The target is a bacterial HypC/HybG/HupF family hydrogenase formation chaperone.

Target sequence: MCLAIPGKIIETFDENGLKMGKIDYSGSVSKACLAYVPEADVGQYVIVHAGFAISVLDEEEAQKSLEAWDEITDKLREEGYEVENEPLSDKKKREQDQK

Starting nanobody, numbered sequentially along the chain: QVQLQESGGGLVQPGGSLRLSCAASGFTIDDYAMSWVRQAPGEGREWVSSIFPNSDAAYYADSVKGRFTIARDNVKNTLYLLMDSLKSDDTAVYYCAKFDWTEDYTEDTIYWGQGTQVTVSS

A model of the two together, with the target as the first chain:
Amino acid sequence: MCLAIPGKIIETFDENGLKMGKIDYSGSVSKACLAYVPEADVGQYVIVHAGFAISVLDEEEAQKSLEAWDEITDKLREEGYEVENEPLSDKKKREQDQK
Amino acid sequence: QVQLQESGGGLVQPGGSLRLSCAASGFTIDDYAMSWVRQAPGEGREWVSSIFPNSDAAYYADSVKGRFTIARDNVKNTLYLLMDSLKSDDTAVYYCAKFDWTEDYTEDTIYWGQGTQVTVSS
């Protein structure tokens, strides 16, 4: 099961003719293909599924999704699951988790 | 070992149809985002379509929407691209690609087949 997690584009580049992005999930960085959302730019948030960005979020949407994600991960930790290297979290929540 | 083998390309007249196939081995095709990407002579690669794991959710470049359909056959472990209303601008080598999003953040995010030639001649 794959959860759609917002990430912030910190760099765009071309790889083999495809528009790609480096996506920051609050310190965890990965690559994703941006070909479906060619309008996406550095500083914007995207929903990535299976290595492919499928939508661009505005600031309010991104914040709400990040808050929802933090709530889910908090619940998992309360139930004893390890939540490693969250792709998407705010800085406050990530700093708390690293203590 | 991941292997992708495209077939079904050929010469077709404008307005014609083709079905491309991509036989996959070394992995279960339903577990990954699978894509078609094309490269016209002298051009860079252009993303065409993707189909997503464990679902029929599919996405298309604007240039092919309404004319192309991506599909997956999990029994045959094969990806398809059904192309209708072909235009000369569709002339290209068509590549099957496997997207591996799941870990390591390494350089091996996309695995490619060898391609199949589609030529739409007026």

All structures and outcomes here are computed predictions, and none has been measured.

## Design 1: p.Ala57Ser

With p.Ala57Ser in CDR2, predicted affinity is essentially unchanged. Neither alanine nor serine makes a lasting contact here, so the added hydroxyl has no evident partner on the target. Binder Trp101 loses its contact with target Gly51 at no apparent cost. The starting nanobody remains the incumbent, meaning the best design so far.

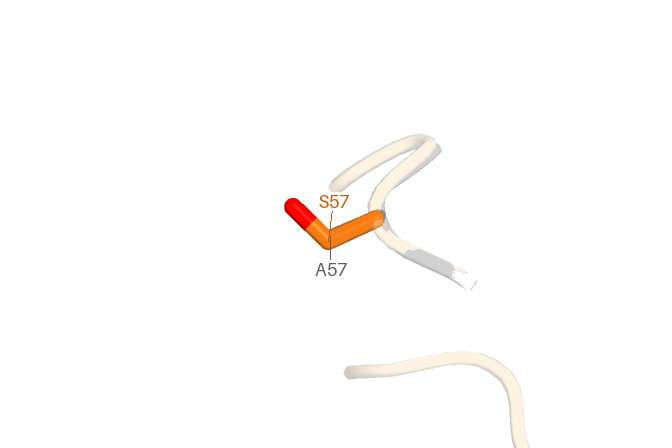
p.Ala57Ser, with the old binder laid onto the new pose, the old side chain gray and the new one orange; target residues, blue in close-ups, are too distant to appear here. In every panel, a dashed line is a polar contact in that particular model; only those that persist from model to model count as bonds in the text.

## Design 2: p.Phe52Leu

The CDR2 replacement p.Phe52Leu increases predicted affinity. The binder's phenylalanine lies against the target's strand residues His49, Phe52 and Ile54, and leucine keeps His49 and Phe52 while releasing Ile54. The pose shifts: binder Tyr59 gains target Phe52, while binder Trp101 and Tyr105 leave target Gly51 and Val29, respectively.

A smaller side chain that is still hydrophobic may let CDR2 settle more comfortably on this patch, even with some contacts given up. This design becomes the incumbent.

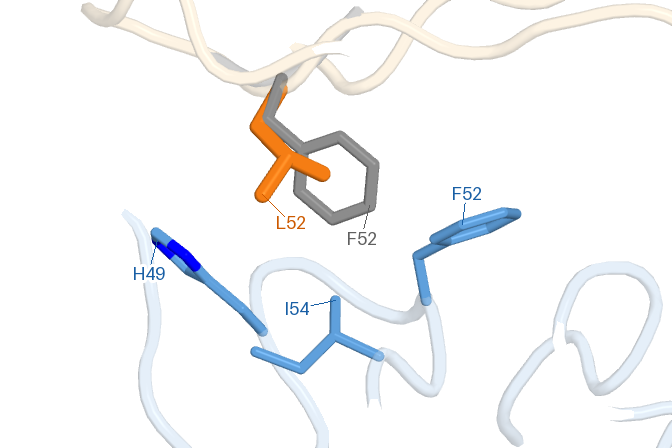
p.Phe52Leu beside target His49, Phe52 and Ile54, with the old binder overlaid on the new pose.

## Design 3: p.Thr106Ser

In CDR3, p.Thr106Ser leaves predicted binding about the same. It removes a methyl group from a residue that has no stable hold on the target before or after. Binder Trp101 regains target Gly51, while binder Ile110 loses target Met20. The incumbent keeps Thr106.

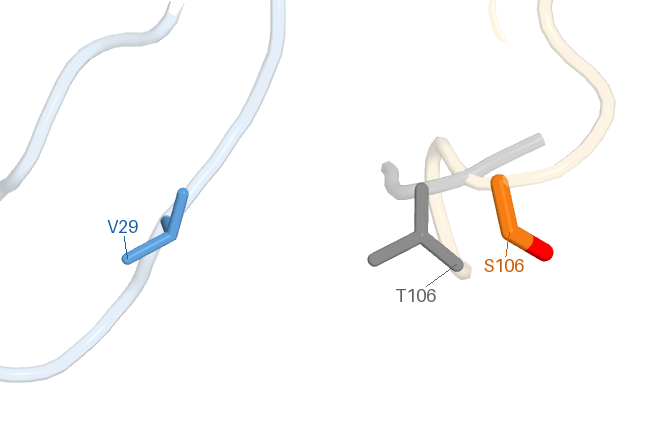
p.Thr106Ser, shown with target Val29.

## Design 4: p.Tyr32Arg + p.Tyr59Gln

Combining p.Tyr32Arg + p.Tyr59Gln makes predicted binding far weaker. In the incumbent, Tyr32 of CDR1 has no persistent target contact, whereas Tyr59 of CDR2 rests on target Tyr36, Phe52 and Ile54. The variant cannot be placed reliably, so its contacts are unknown. Losing an aromatic ring from that hydrophobic patch is the likelier cause, but the new arginine could also contribute. Neither replacement is kept.

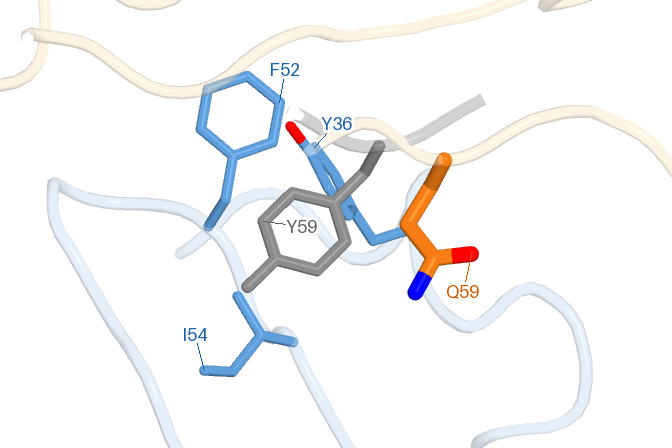
p.Tyr59Gln with target Tyr36, Phe52 and Ile54.

## Design 5: p.Ala57Ser with Leu52 present

Repeated on the Leu52 background, p.Ala57Ser is about level with the incumbent by the score. Position 57 still does not engage the target. The pose moves, bringing binder Trp101 onto target Gly51 and taking binder Tyr105 off target Ser30, without a net benefit. Ala57 stays.

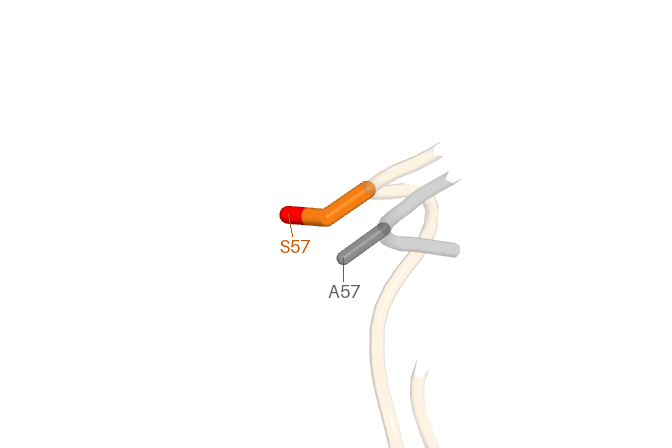
p.Ala57Ser, with no target residue near enough to draw.

## Design 6: p.Asp31Gly

Predicted affinity holds steady with p.Asp31Gly in CDR1. The binder's aspartate has no regular partner, and glycine only grazes target Asp90. Removing a negative charge near an acidic residue might seem useful, but any repulsion here is apparently too weak to matter. The incumbent stands.

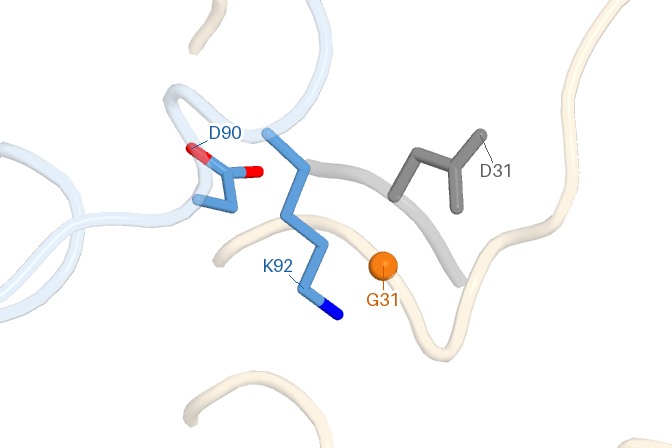
p.Asp31Gly near target Asp90 and Lys92.

## Design 7: p.Tyr105Phe

The CDR3 replacement p.Tyr105Phe is expected to leave affinity much as it is. Both rings lean on target Ser30, which suggests that the tyrosine hydroxyl adds little in this pose. The replacement is not carried forward.

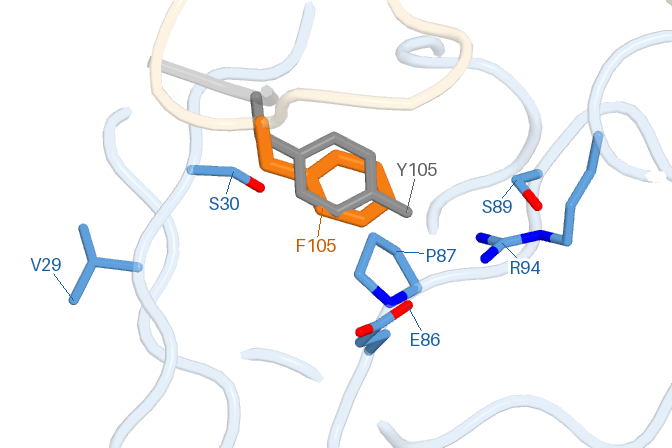
p.Tyr105Phe among target Val29, Ser30, Glu86, Pro87, Ser89 and Arg94.

## Design 8: p.Tyr105Gly

Removing the whole side chain with p.Tyr105Gly makes no appreciable difference to predicted affinity. The contact with target Ser30 disappears, as does that between binder Trp101 and target Ala50. Meanwhile, binder Tyr32 gains a hydrogen bond to target Asp97, and binder Asp108 settles against target Lys31. Either these compensate or the ring contributes little in this pose. The incumbent retains Tyr105.

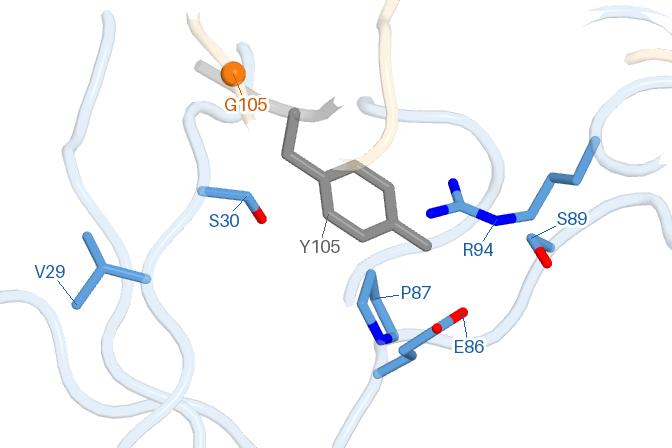
p.Tyr105Gly with target Val29, Ser30, Glu86, Pro87, Ser89 and Arg94.

## Design 9: p.Asp31Leu

With p.Asp31Leu, predicted binding is comparable to the incumbent's. Where aspartate has no lasting contact, leucine merely brushes target Asp97, a poor partner for a hydrophobic group. Together with the glycine result, this suggests that binder position 31 is peripheral and tolerant. Asp31 remains.

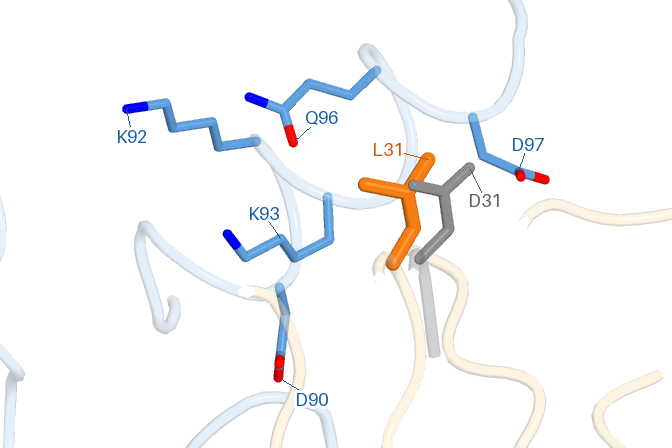
p.Asp31Leu alongside target Asp90, Lys92, Lys93, Gln96 and Asp97.

## Design 10: p.Ser50Ile

After p.Ser50Ile in CDR2, predicted affinity decreases sharply. The incumbent's small serine sits against target Phe52, and the isoleucine variant yields no dependable pose. A hydrophobic side chain next to an aromatic ring looks attractive, but it needs room. Binder Trp47, Leu52 and Tyr59 already surround that ring, so a bulky, branched residue plausibly crowds the site, although loss of the hydroxyl could matter too. Ser50 is retained.

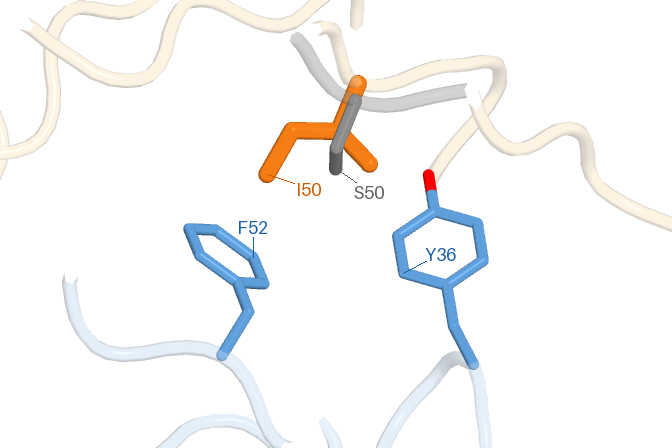
p.Ser50Ile beside target Tyr36 and Phe52.

## Design 11: p.Tyr59Phe

The replacement p.Tyr59Phe is roughly equivalent by the score. Like tyrosine, phenylalanine covers target Tyr36, Phe52 and Ile54, though binder Ile110 loses target Met20 elsewhere. The ring therefore seems to be the useful part of binder Tyr59, consistent with the suspected cost of glutamine in design 4. The incumbent is unchanged.

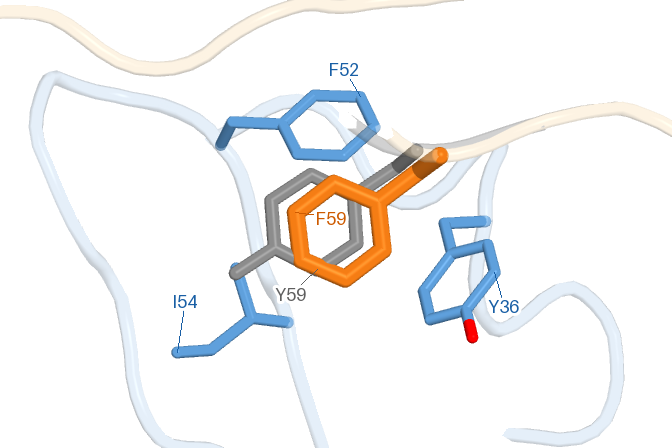
p.Tyr59Phe with target Tyr36, Phe52 and Ile54.

## Design 12: p.Tyr105Glu + p.Asp108Ser

Together, p.Tyr105Glu + p.Asp108Ser in CDR3 leave predicted affinity about where it is. Glutamate trades the ring's packing on target Ser30 for glancing contact with Val29, Ser30 and Lys31, forming no salt bridge. Serine skims target Glu15 and Lys31, much as aspartate skims Lys31, and binder Trp101 recovers target Gly51. Such light contacts apparently add little, and neither replacement is adopted.

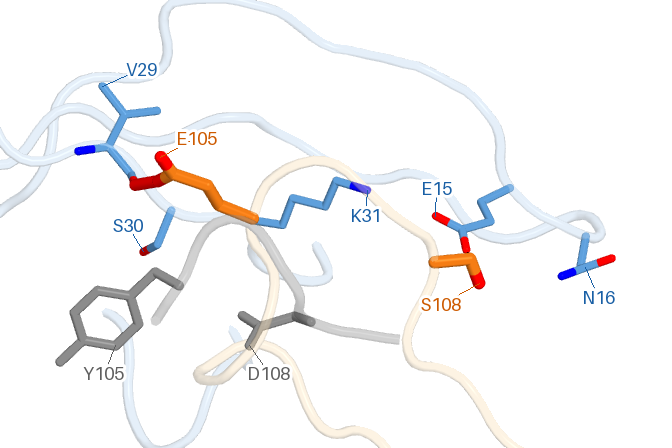
p.Tyr105Glu + p.Asp108Ser near target Glu15, Asn16, Val29, Ser30 and Lys31, with the old binder laid onto the new pose.

## Design 13: p.Ser50Tyr + p.Thr106Ile

The pair p.Ser50Tyr + p.Thr106Ile is expected to reduce affinity greatly, and no trustworthy pose emerges. In the incumbent, Ser50 touches target Phe52, while Thr106 has no stable partner. Crowding at binder position 50 would fit both this result and design 10, though an effect of Ile106 cannot be excluded. Both replacements are dropped.

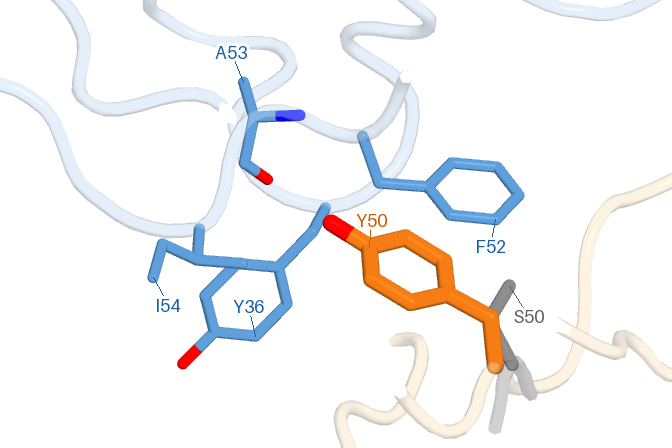
p.Ser50Tyr with target Tyr36, Phe52, Ala53 and Ile54.

## Design 14: p.Ala33Ser + p.Asp108Leu

With p.Ala33Ser + p.Asp108Leu, predicted affinity is much higher. The direct contacts hardly explain it. In CDR1, serine grazes target Ala50 just as alanine does. In CDR3, leucine exchanges aspartate's faint contact with target Lys31 for faint ones with Glu15 and Met20.

The pose shifts, however. Binder Trp47 gains target Leu18, and binder Trp101 leaves target Ala50 while picking up Met20 and Lys31. Binder Phe99 loses target Phe52. Binder Tyr105 leaves target Ser30, and in the new pose it lies against Ala50, Gly51 and Ser89, with a backbone-to-backbone hydrogen bond to Lys31.

Swapping a charge for a hydrophobic group may favor a CDR3 arrangement that better covers target Leu18 and Met20, but neither replacement is tested alone. Both are carried into the new incumbent.

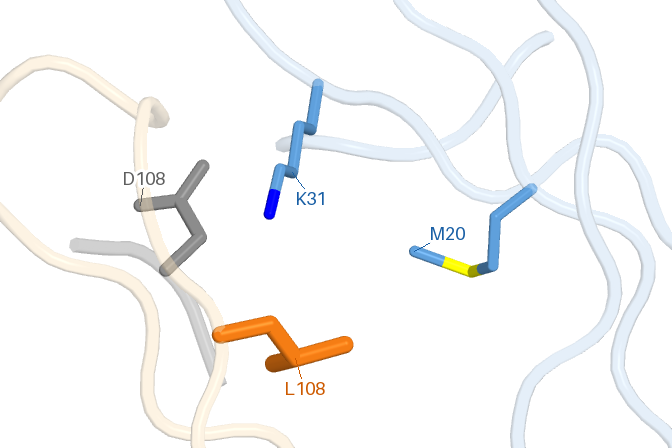
p.Asp108Leu beside target Met20 and Lys31.

## Design 15: p.Asn54Trp + p.Trp101Arg

The combination p.Asn54Trp + p.Trp101Arg is inferior by the score. In CDR2, Asn54 hydrogen-bonds to Asp90 in a target helix, whereas tryptophan finds no steady partner. In CDR3, Trp101 covers target Met20, Lys31, Ala32 and Gly51. Arginine instead hydrogen-bonds to target Ser30 and the Lys31 backbone, and rests against Asp90 in a salt bridge.

As the pose moves, binder Phe99 regains target Phe52 and binder Leu108 engages target Lys31, but binder Tyr105 loses its backbone bond and its hold on target Ala50 and Gly51. The new polar contacts, which carry a cost in shedding water, may not repay what is lost. The two effects cannot be separated, and the incumbent stands.

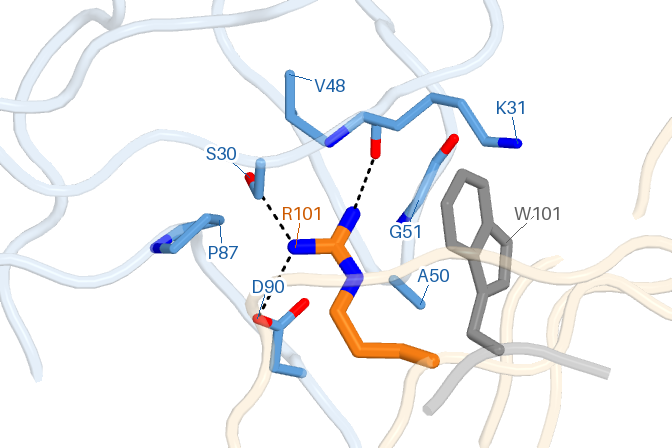
p.Trp101Arg among target Ser30, Lys31, Val48, Ala50, Gly51, Pro87 and Asp90.

## Design 16: p.Thr106His

With p.Thr106His, predicted binding is weaker. Threonine lightly touches target Val29, Ser30 and Lys31, while histidine forms a hydrogen bond to the Val29 backbone in a shifted pose. The contacts do not account for the decline, though fitting the larger ring beside this strand may strain CDR3. Thr106 stays.

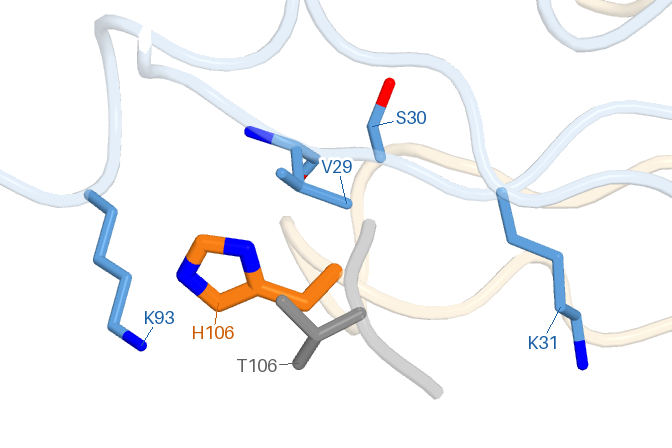
p.Thr106His with target Val29, Ser30, Lys31 and Lys93.

## Design 17: p.Ser33Gly

The replacement p.Ser33Gly has little effect on predicted affinity. Serine's marginal contact with target Ala50 vanishes, so its side chain appears dispensable. That points toward Leu108 as the main contributor in design 14, without proving it, since glycine is not the original alanine. The incumbent keeps Ser33.

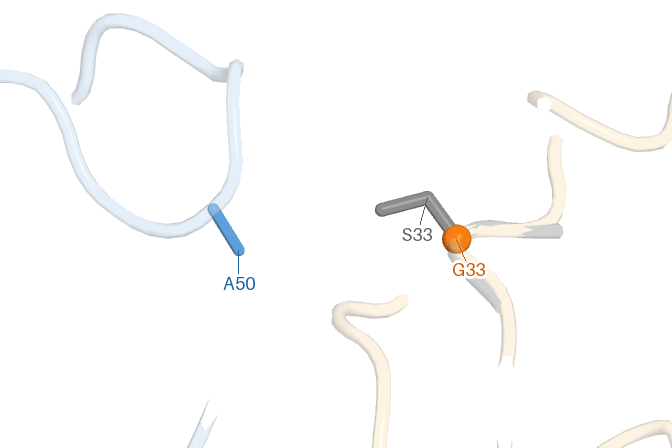
p.Ser33Gly next to target Ala50.

## Design 18: p.Asn54Leu + p.Tyr105Asn

For p.Asn54Leu + p.Tyr105Asn, predicted affinity is lower. Leucine rests on target Lys92 but cannot make asparagine's hydrogen bond to Asp90. Binder Asn105 keeps neither the tyrosine's backbone bond to target Lys31 nor its packing against Ala50, Gly51 and Ser89. In the altered pose, binder Trp112 gains target Leu18, but binder Trp101 loses target Met20, and binder Glu103 approaches the like-charged target Glu84.

Position 105 tolerates even glycine in design 8, but its ring may matter more since the pose change in design 14. The lost Asp90 bond could equally be responsible. Neither replacement is kept.

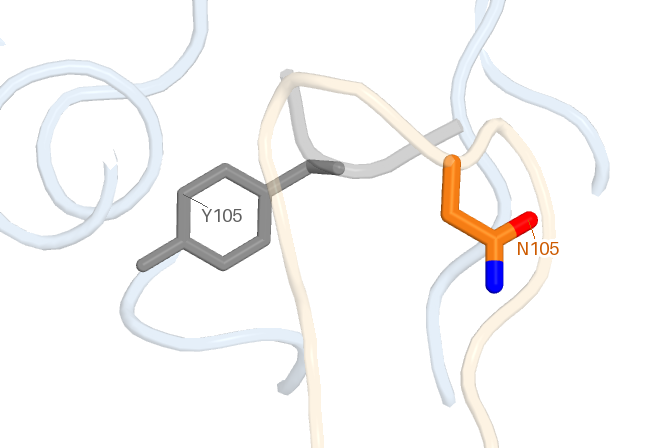
p.Tyr105Asn, with the old binder overlaid on the new pose and no target residue close enough to show.

## The best design and what the predictions favor

Design 14 is the best overall, carrying p.Ala33Ser + p.Phe52Leu + p.Asp108Leu. Its predicted binding is far stronger than the starting nanobody's, and its interface is modelled with moderate confidence.

Final sequence: QVQLQESGGGLVQPGGSLRLSCAASGFTIDDYSMSWVRQAPGEGREWVSSILPNSDAAYYADSVKGRFTIARDNVKNTLYLLMDSLKSDDTAVYYCAKFDWTEDYTELTIYWGQGTQVTVSS

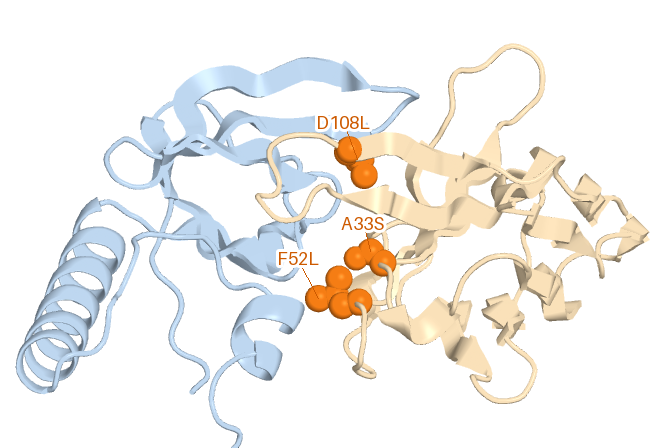
The whole final complex, with the target pale blue, the binder pale orange and side chains that differ from the start as orange spheres.

The predictions favor a close hydrophobic fit around target Phe52 and its neighbors Tyr36, His49 and Ile54. On the binder, that means framework Trp47, a small serine at 50, leucine in preference to phenylalanine at 52, and an aromatic ring at 59.

Binder Trp47, Phe99 and Trp101 supply large nonpolar surfaces for a second target patch spanning Leu18, Met20 and Lys31 to Cys33, in a pose probably helped by leucine at binder position 108. Binder Tyr105 covers the target's Ala50–Gly51 loop and bonds to the Lys31 backbone. Further polar support comes from binder Asn54, which hydrogen-bonds to target Asp90, and binder Glu107, which forms a salt bridge with target Lys31.

The predictions argue against bulk at binder position 50 and histidine at 106. Less certainly, because the evidence comes from paired replacements, they disfavor polar substitutes for the rings at 59, 101 and, in the final pose, 105, as well as hydrophobic substitutes for Asn54. The replacements tried at binder positions 31 and 57 offer no predicted gain.